Changing a nanobody against a SnoaL-like protein

The target was a SnoaL-like domain-containing protein from Bacteroidota: MKKLLTAYVILFLGFTGLSAQSKNGFEKEKTEISTMLDAFNVAAAKADYNTYFNYFADESTFIGTDATEIWDKKAFMIWAKPHFDKKKTWNFTALKRNVYFSKDGKLAWFDELLDTQMKICRGSGVVEKINGSWKIRQYVLSMTVPNEVVDKVVAEKTPLEEVLIRQLKTK

The starting binder was a nanobody (VHH): QVQLQESGGGLVQPGGSLRLSCAASGTSFGFYTAGWYRQAPGKERELVASIYSSGRTGYAESVEGRFTISRDNVKNTLYLQMNSLKPEDTAMYYCRDYLDNSWGQGTQVTVSS

Predicted complex (target, then binder):
């Protein structure tokens, strides 16, 4: 029946090494990355400093919700240390996640919606498989703004961000 | 483009003090979030002190209590006050502006008797 047609198509295209199912590829890697990102969030919630930062590659970047928050791994570690020591960290839960891969499967990028004390945040970034483990190369955390309240948010942040905008444009 | 230039390094005896400066020029906006790094011979570059946009500071364990990072946004200058210097503090010291991802050229600190 239809299985003989599938075998015929695979045999016909066997020299390409590709099938429709392999084009969905990296399902195992997608699960590994999602598991790692969930464990990364759990490590923060447990104030497990060493486990949390071991998910970052040695050369990596964290970009926070404030426009001035761009840190390499070590700067983020120093910033975070007092929060972890006091066990006053964050407890993020992923609500939805998408993961995408480079053609060779060694790099991936993701987007996620997070349940946080700031309500919905968007997490996004890049992960790389290094020595058999997925590591974060970049994590960007952003608060989301519902369209219905954009004008209020703009009004609230304008006095602060106009200063930064002018400085970034001219001096 | 922000241009960063360190100064204030030199040779000092153990227990001595130095103050490093990092001047920002060009289209500089001041140091919102910045750090001092060092690299000893044969070692990787390491972060020793950071200052954050809130004004909060943080230090590597090896220098906490001895080093103080500060900034003067009127002069567009970042500082590192280094007290109670030890031979293991010998390194090339670099400033970094995180927002622009800019590095200075470095200033040598040598602590020896």
């Amino acid at each position: 029946m239809k299985k003989l047609l599938t075998a015929y198509v695979i045999l016909f295209l066997g020299f390409t090494g590709l099938s429709a199912q392999s084009k969905n590829g990296f399902e195992k890697e997608k699960t590994e990355i999602s598991t790692m990102l969930d464990a990364f969030n759990v490590a923060a919630a447990k104030a497990d400093y060493n486990t949390y930062f071991n998910y970052f590659a040695d050369e990596s970047t964290f970009i926070g919700t404030d426009a001035t928050e761009i840190w390499d791994k070590k700067a983020f570690m120093i910033w975070a240390k007092p929060h972890f020591d006091k066990k006053k960290t964050w407890n993020f839960t992923a609500l939805k996640r998408n993961v995408y891969f480079s053609k060779d499967g060694k790099l991936a990028w993701f987007d996620e919606l997070l349940d946080t004390q700031m309500k919905i945040c968007r997490g996004s970034g890049v992960v790389e498989k290094i020595n058999g483990s997925w590591k974060i190369r970049q994590y960007v955390l952003s608060m989301t703004v519902p369209n219905e309240v954009v004008d209020k948010v703009v009004a609230e942040k304008t006095p602060l961000e106009e200063v930064l905008i002018r400085q970034l444009k001219t001096k | 483009q922000v241009q960063l230039q360190e100064s204030g390094g030199g040779l000092v005896q153990p227990g001595g003090s130095l103050r490093l400066s990092c001047a920002a020029s060009g289209t500089s906006f001041g140091f919102y979030t910045a750090g001092w790094y060092r690299q000893a011979p044969g070692k990787e570059r390491e972060l020793v002190a950071s200052i954050y946009s809130s004004g909060r500071t943080g230090y590597a364990e090896s220098v906490e209590g001895r080093f103080t990072i500060s900034r003067d946004n009127v002069k567009n200058t970042l500082y590192l006050q280094m007290n109670s210097l030890k031979p293991e503090d010998t390194a090339m010291y670099y400033c970094r502006d995180y927002l622009d991802n800019s590095w200075g050229q470095g200033t040598q600190v040598t602590v020896s008797s």

The site combined a target strand and adjoining loop (T68 to D72), a helical stretch (K74 to H83), and the last helix and tail (V163 to K171). It offered aromatic surface at W71 and W79, aliphatic surface at A75, I78, L164 and L168, and polar groups such as D72 and Q167. Residues are numbered sequentially along each chain, not by an antibody scheme. All structures and binding outcomes were computed rather than measured.

Trial 1 changed G to L at position 26 in the binder's CDR1 loop, where glycine had no lasting target contact. Computed binding went up, and this became the working design. The leucine lay against target K171, and binder S28 and G30 gained hydrogen bonds to target T170 and Q167, while binder Y32 lost its bond to Q167. The benefit may have come from the loop resettling.

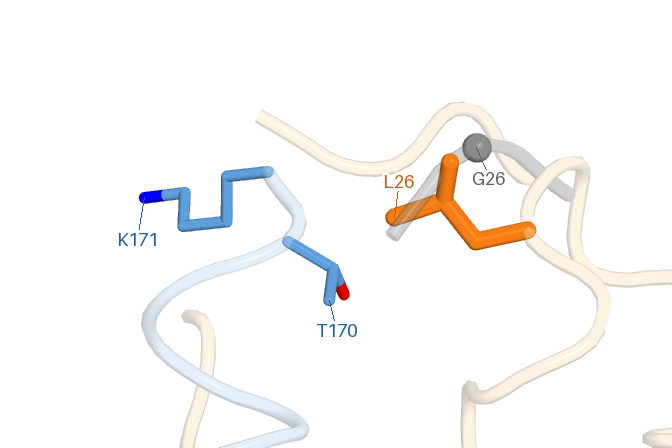
G to L at position 26 near target T170 and K171, with the old side chain gray, the new one orange and target residues blue. These views use one predicted model apiece and draw its polar contacts as dashes; the discussion ignores those that don't recur across predictions.

Trial 2 changed Y to K at position 52 in CDR2. The tyrosine had rested on target W71 and W79 and hydrogen-bonded to the backbone of A75 and W79. The variant came out far behind in the prediction and could not be placed reliably. A flexible, charged lysine was probably a poor substitute for a ring against two tryptophans.

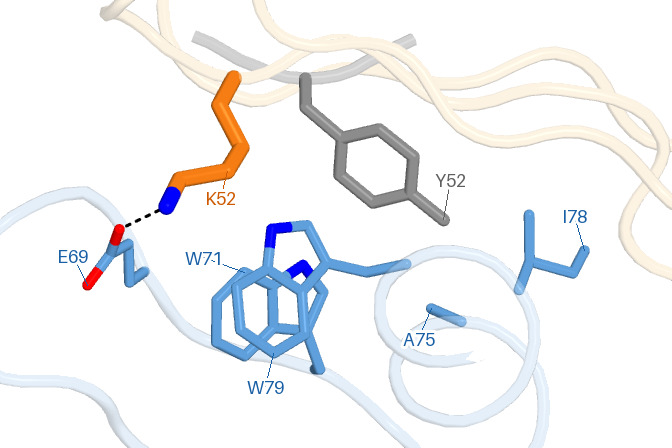
Y to K at position 52, with target W71, A75 and W79.

Trial 3 changed L to Q at position 26, Y to L at 52 and R to L at 56. Binder L26 had touched target K171, Y52 the tryptophans, and R56, in CDR2, had hydrogen-bonded to target H83 and the W79 backbone. Computed binding fell sharply, leaving no dependable pose. Leucine side chains cannot supply those CDR2 hydrogen bonds, a plausible but unisolated cause.

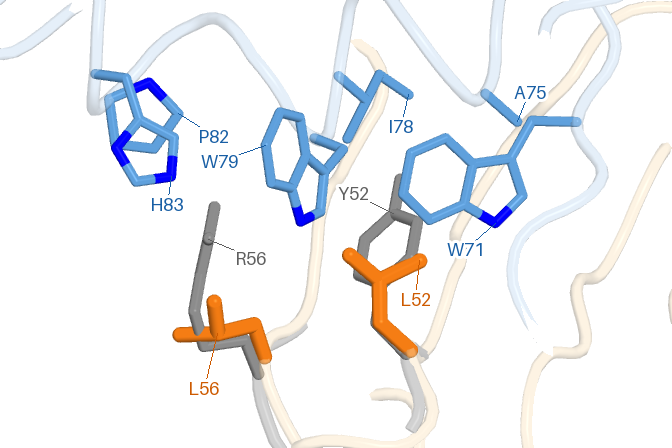
Y to L at position 52 and R to L at 56, with target W71, W79 and H83.

Trial 4 changed F to H at position 29 and G to N at 30 in CDR1, and D to Y at 100 in CDR3. Binder F29 had grazed target Q167, G30 had bonded to it through the backbone, and D100 had formed a salt bridge with target K171. The variant came out ahead in the prediction, and all three changes were kept. Positions 29 and 30 held their contacts, although binder S28 lost its bond. The new Y100 hydrogen-bonded to the side chain and backbone of target Q167 and covered L168, which may have improved the hold on that helix.

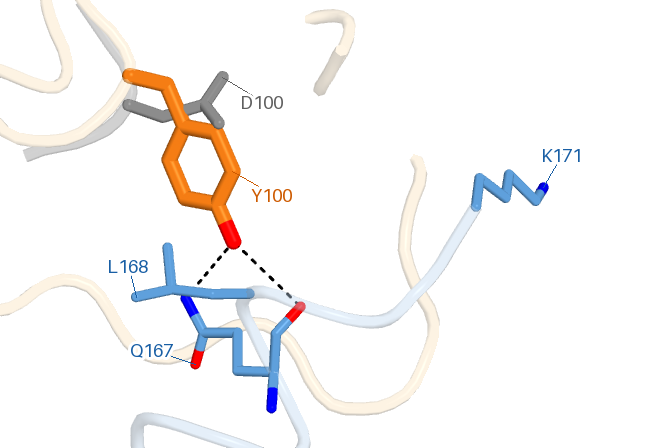
D to Y at position 100, with target Q167, L168 and K171.

Trial 5 changed R to I at position 56 and, in CDR3, R to H at 96 and Y to V at 98. Binder R56 had bonded to target W79 and H83, R96 had paired with the charge of target D72, and Y98 had lain against target I70 and A75. Computed binding went down steeply. The pose shifted, I56 made no stable contact, H96 only brushed target W71 and A75, and V98 met target E69 and W71. Binder framework residue Y37 also lost its bond to D72, so leaving that acid without partners probably contributed.

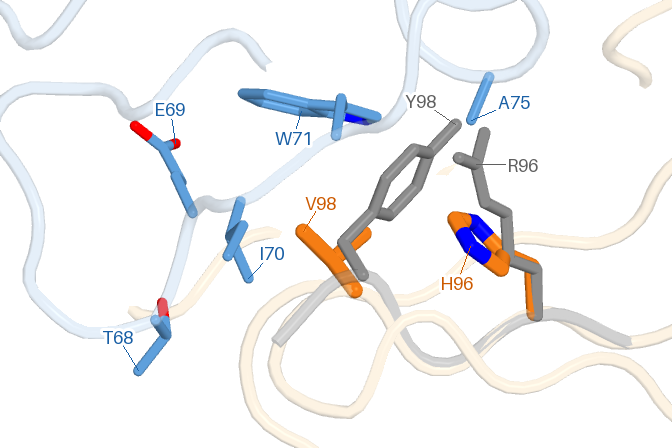
Y to V at position 98 and R to H at 96, with target E69, I70, W71 and A75.

Trial 6 changed Y to T at position 32, where the CDR1 tyrosine had spanned target T68 and L164. This variant came out behind in the prediction. Threonine reached only T68, and neighbouring binder T33 rearranged its contacts. The shorter side chain seemed unable to bridge the two parts of the site.

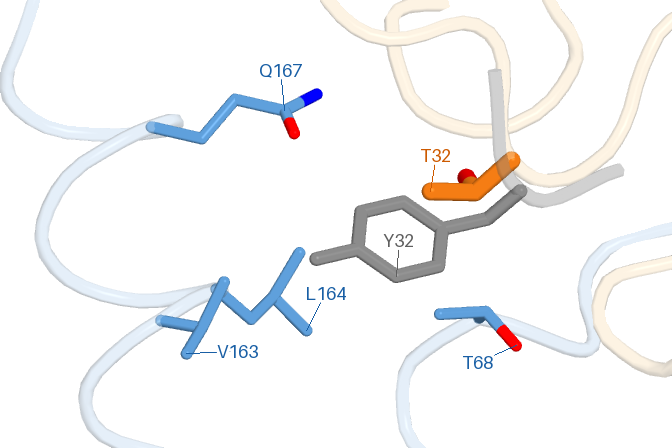
Y to T at position 32, with target T68 and L164.

Trial 7 changed H to S at position 29, Y to F at 52 and R to S at 56. The histidine had skimmed target Q167, while the other two had hydrogen-bonded along the target's W79 helix. Computed binding went down. S29 still skimmed Q167, and F52 packed against target W71, I78 and W79, but the hydrogen bonds from 52 and 56 were gone. Packing apparently did not make up for them.

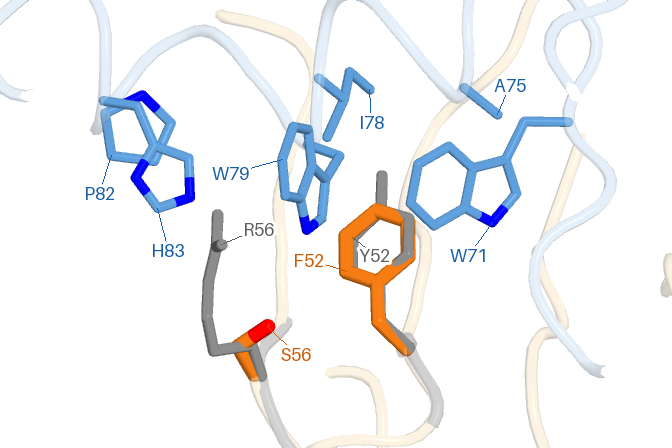
Y to F at position 52 and R to S at 56, with target W71, I78, W79 and H83.

Trial 8 changed N to T at position 30, S to D at 50 in CDR2, and R to E at 96. The old residues had, respectively, bonded to target Q167, brushed A75 and paired with D72. The prediction put the variant far behind, without a trustworthy pose. Repulsion between binder E96 and target D72 was a likely factor, though the changes were not separated.

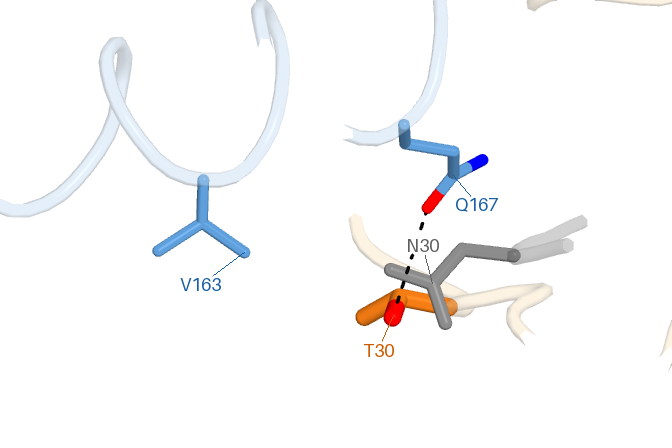
N to T at position 30, with target V163 and Q167.

Trial 9 restored the starting CDR1, changing L to G at position 26, H to F at 29 and N to G at 30. The leucine had touched target T170 and K171, and the others Q167. Computed binding dropped a long way. None of the restored residues held a contact, and binder Y100 lost a hydrogen bond to Q167. This suggested that Y100 needed support from CDR1.

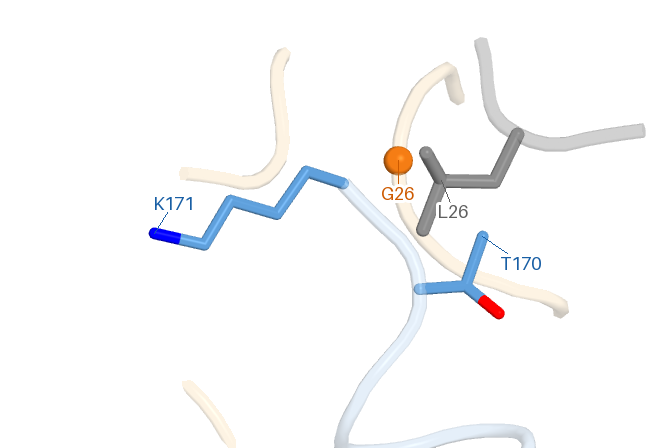
L to G at position 26, with target T170 and K171.

Trial 10 changed T to K at position 33 in CDR1. The threonine had hydrogen-bonded to the backbone of target T68 and nestled against W71. The variant finished far behind in the prediction, its placement uncertain. There was probably too little room for a long, charged side chain.

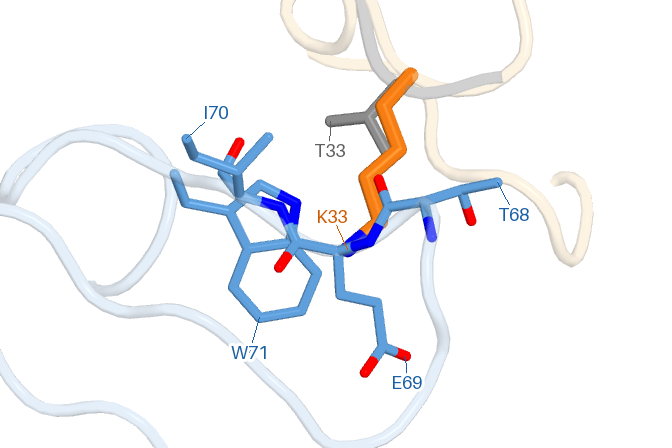
T to K at position 33, with target T68 and W71.

Trial 11 changed L to W at position 26, Y to L at 32 and G to I at 58 in CDR2. Binder L26 had met target T170 and K171, Y32 had spanned target T68 and L164, and G58 had just reached target I78. Computed binding went far down. No reliable pose emerged, so contacts could not show which change was responsible.

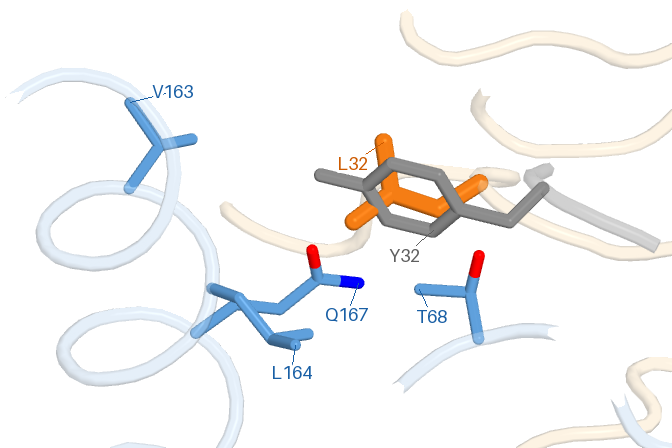
Y to L at position 32, with target T68 and L164.

Trial 12 changed S to T at position 53 in CDR2, R to Q at 56 and Y to F at 98. The serine had bonded to target T68, the arginine to W79 and H83, and the tyrosine had touched I70 and A75. The variant came out ahead in the prediction and became the working design. T53 and Q56 preserved the earlier bonds, Q56 added one to the target W79 side chain, and F98 settled on target W71 and A75. Binder T33 also gained a bond to W71, and Y52 gained packing against A75. Together, these conservative changes seemed to refine the existing fit.

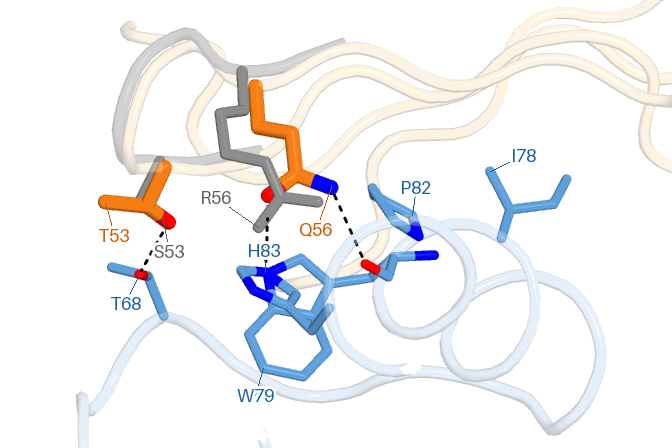
R to Q at position 56 and S to T at 53, with target T68, W79 and H83.

Trial 13 changed H to M at position 29, F to I at 98 and Y to S at 100. The histidine had grazed target Q167, the phenylalanine had covered W71 and A75, and the tyrosine had held Q167 and L168. Computed binding fell heavily. M29 packed against target Q167 and I98 against target I70, but S100 lost touch, and binder T33 and Y37 lost bonds to target W71 and D72. Removing both CDR3 rings probably cost more than the new contacts returned.

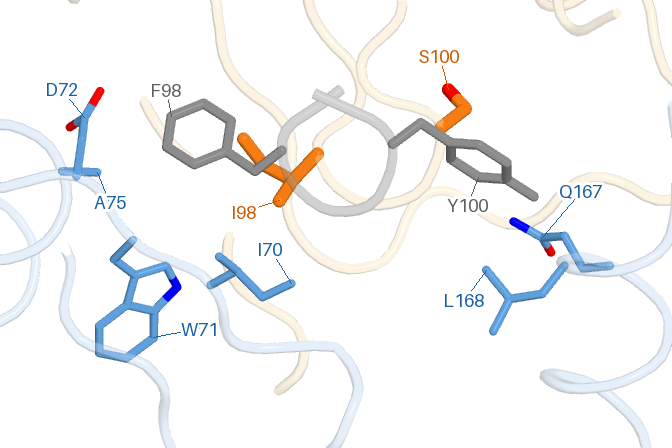
F to I at position 98 and Y to S at 100, with target I70, W71, Q167 and L168.

Trial 14 changed only L to G at position 26, where leucine now lay lightly against target T170 and K171. Computed binding stayed about level, and the working design kept leucine. Glycine made no lasting contact, so leucine appeared dispensable by this stage. The loss in trial 9 may therefore have owed more to positions 29 and 30, although the background differed.

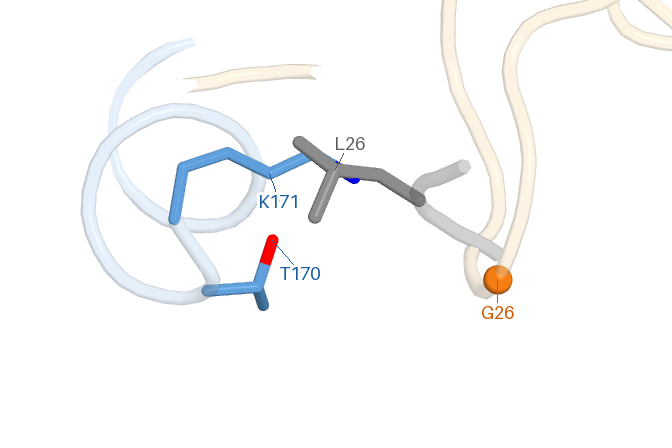
L to G at position 26, beside target T170 and K171.

Trial 15 changed N to Y at position 30, S to F at 50 and Y to L at 52. The asparagine's backbone had bonded to target Q167, the serine had brushed I78, and the tyrosine had engaged W71, A75 and W79. The variant came out far behind in the prediction. Y30 kept the backbone bond and F50 reached target W71, I78 and W79, but L52 touched only W71, and binder T33 lost hold of that residue. A ring at 50 apparently could not replace the hydrogen-bonding tyrosine at 52.

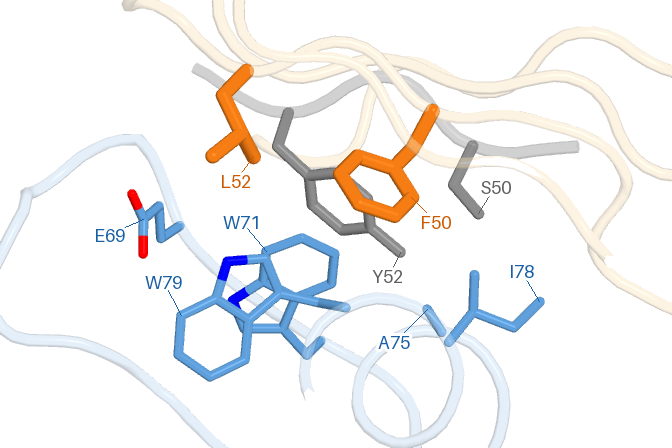
Y to L at position 52 and S to F at 50, with target W71, I78 and W79.

Trial 16 changed G to S at position 58, where glycine had made only glancing contact with target I78. Computed binding went down sharply. Serine packed against I78 and bonded to its backbone, but binder Y37, L47 and Y52 lost contacts with target D72, K74 and A75, respectively. Even this small side chain may have pushed the binder out of position.

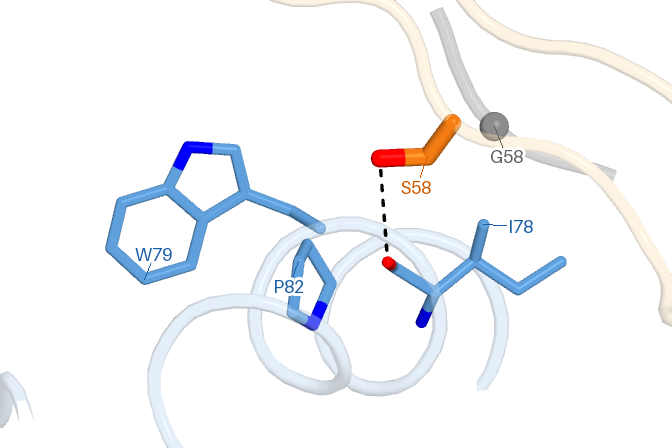
G to S at position 58, with target I78, W79 and P82.

The best design came from trial 12 and stood far ahead of the start in the prediction. It carried L26, H29, N30, T53, Q56, F98 and Y100: QVQLQESGGGLVQPGGSLRLSCAASLTSHNFYTAGWYRQAPGKERELVASIYTSGQTGYAESVEGRFTISRDNVKNTLYLQMNSLKPEDTAMYYCRDFLYNSWGQGTQVTVSS

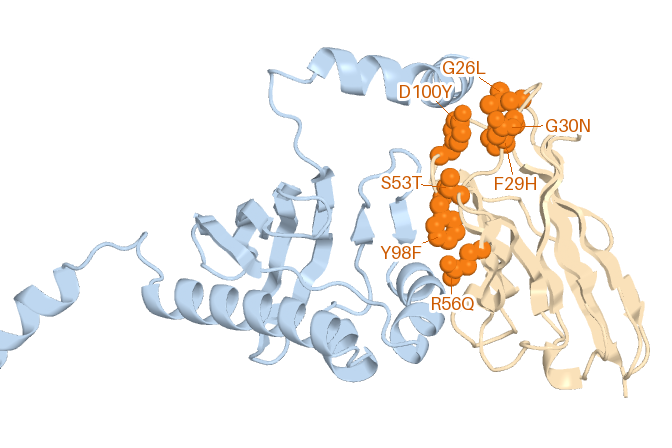
The final complex, with the target pale blue, the binder pale orange and side chains that differ from the start as orange spheres.

For this target, the predictions favored aromatic binder residues across the site: tyrosine at 52 against target W71 and W79, phenylalanine at 98 against W71 and A75, tyrosine at 32 between T68 and L164, and tyrosine at 100 against Q167 and L168. Around them, they favored polar partners: threonines at 33 and 53 for target T68, glutamine at 56 for W79 and H83, a backbone bond from 30 to Q167, and arginine at 96 with tyrosine at 37 for D72. Framework L47 covered target K74, A75 and I78, while position 26 ultimately tolerated glycine. Single changes argued against lysine at 33 or 52, shortening 32 to threonine, and adding even serine at 58. Combined changes argued, less directly, against removing the positive charge at 96, the hydrogen bonds at 56 or the rings of CDR3.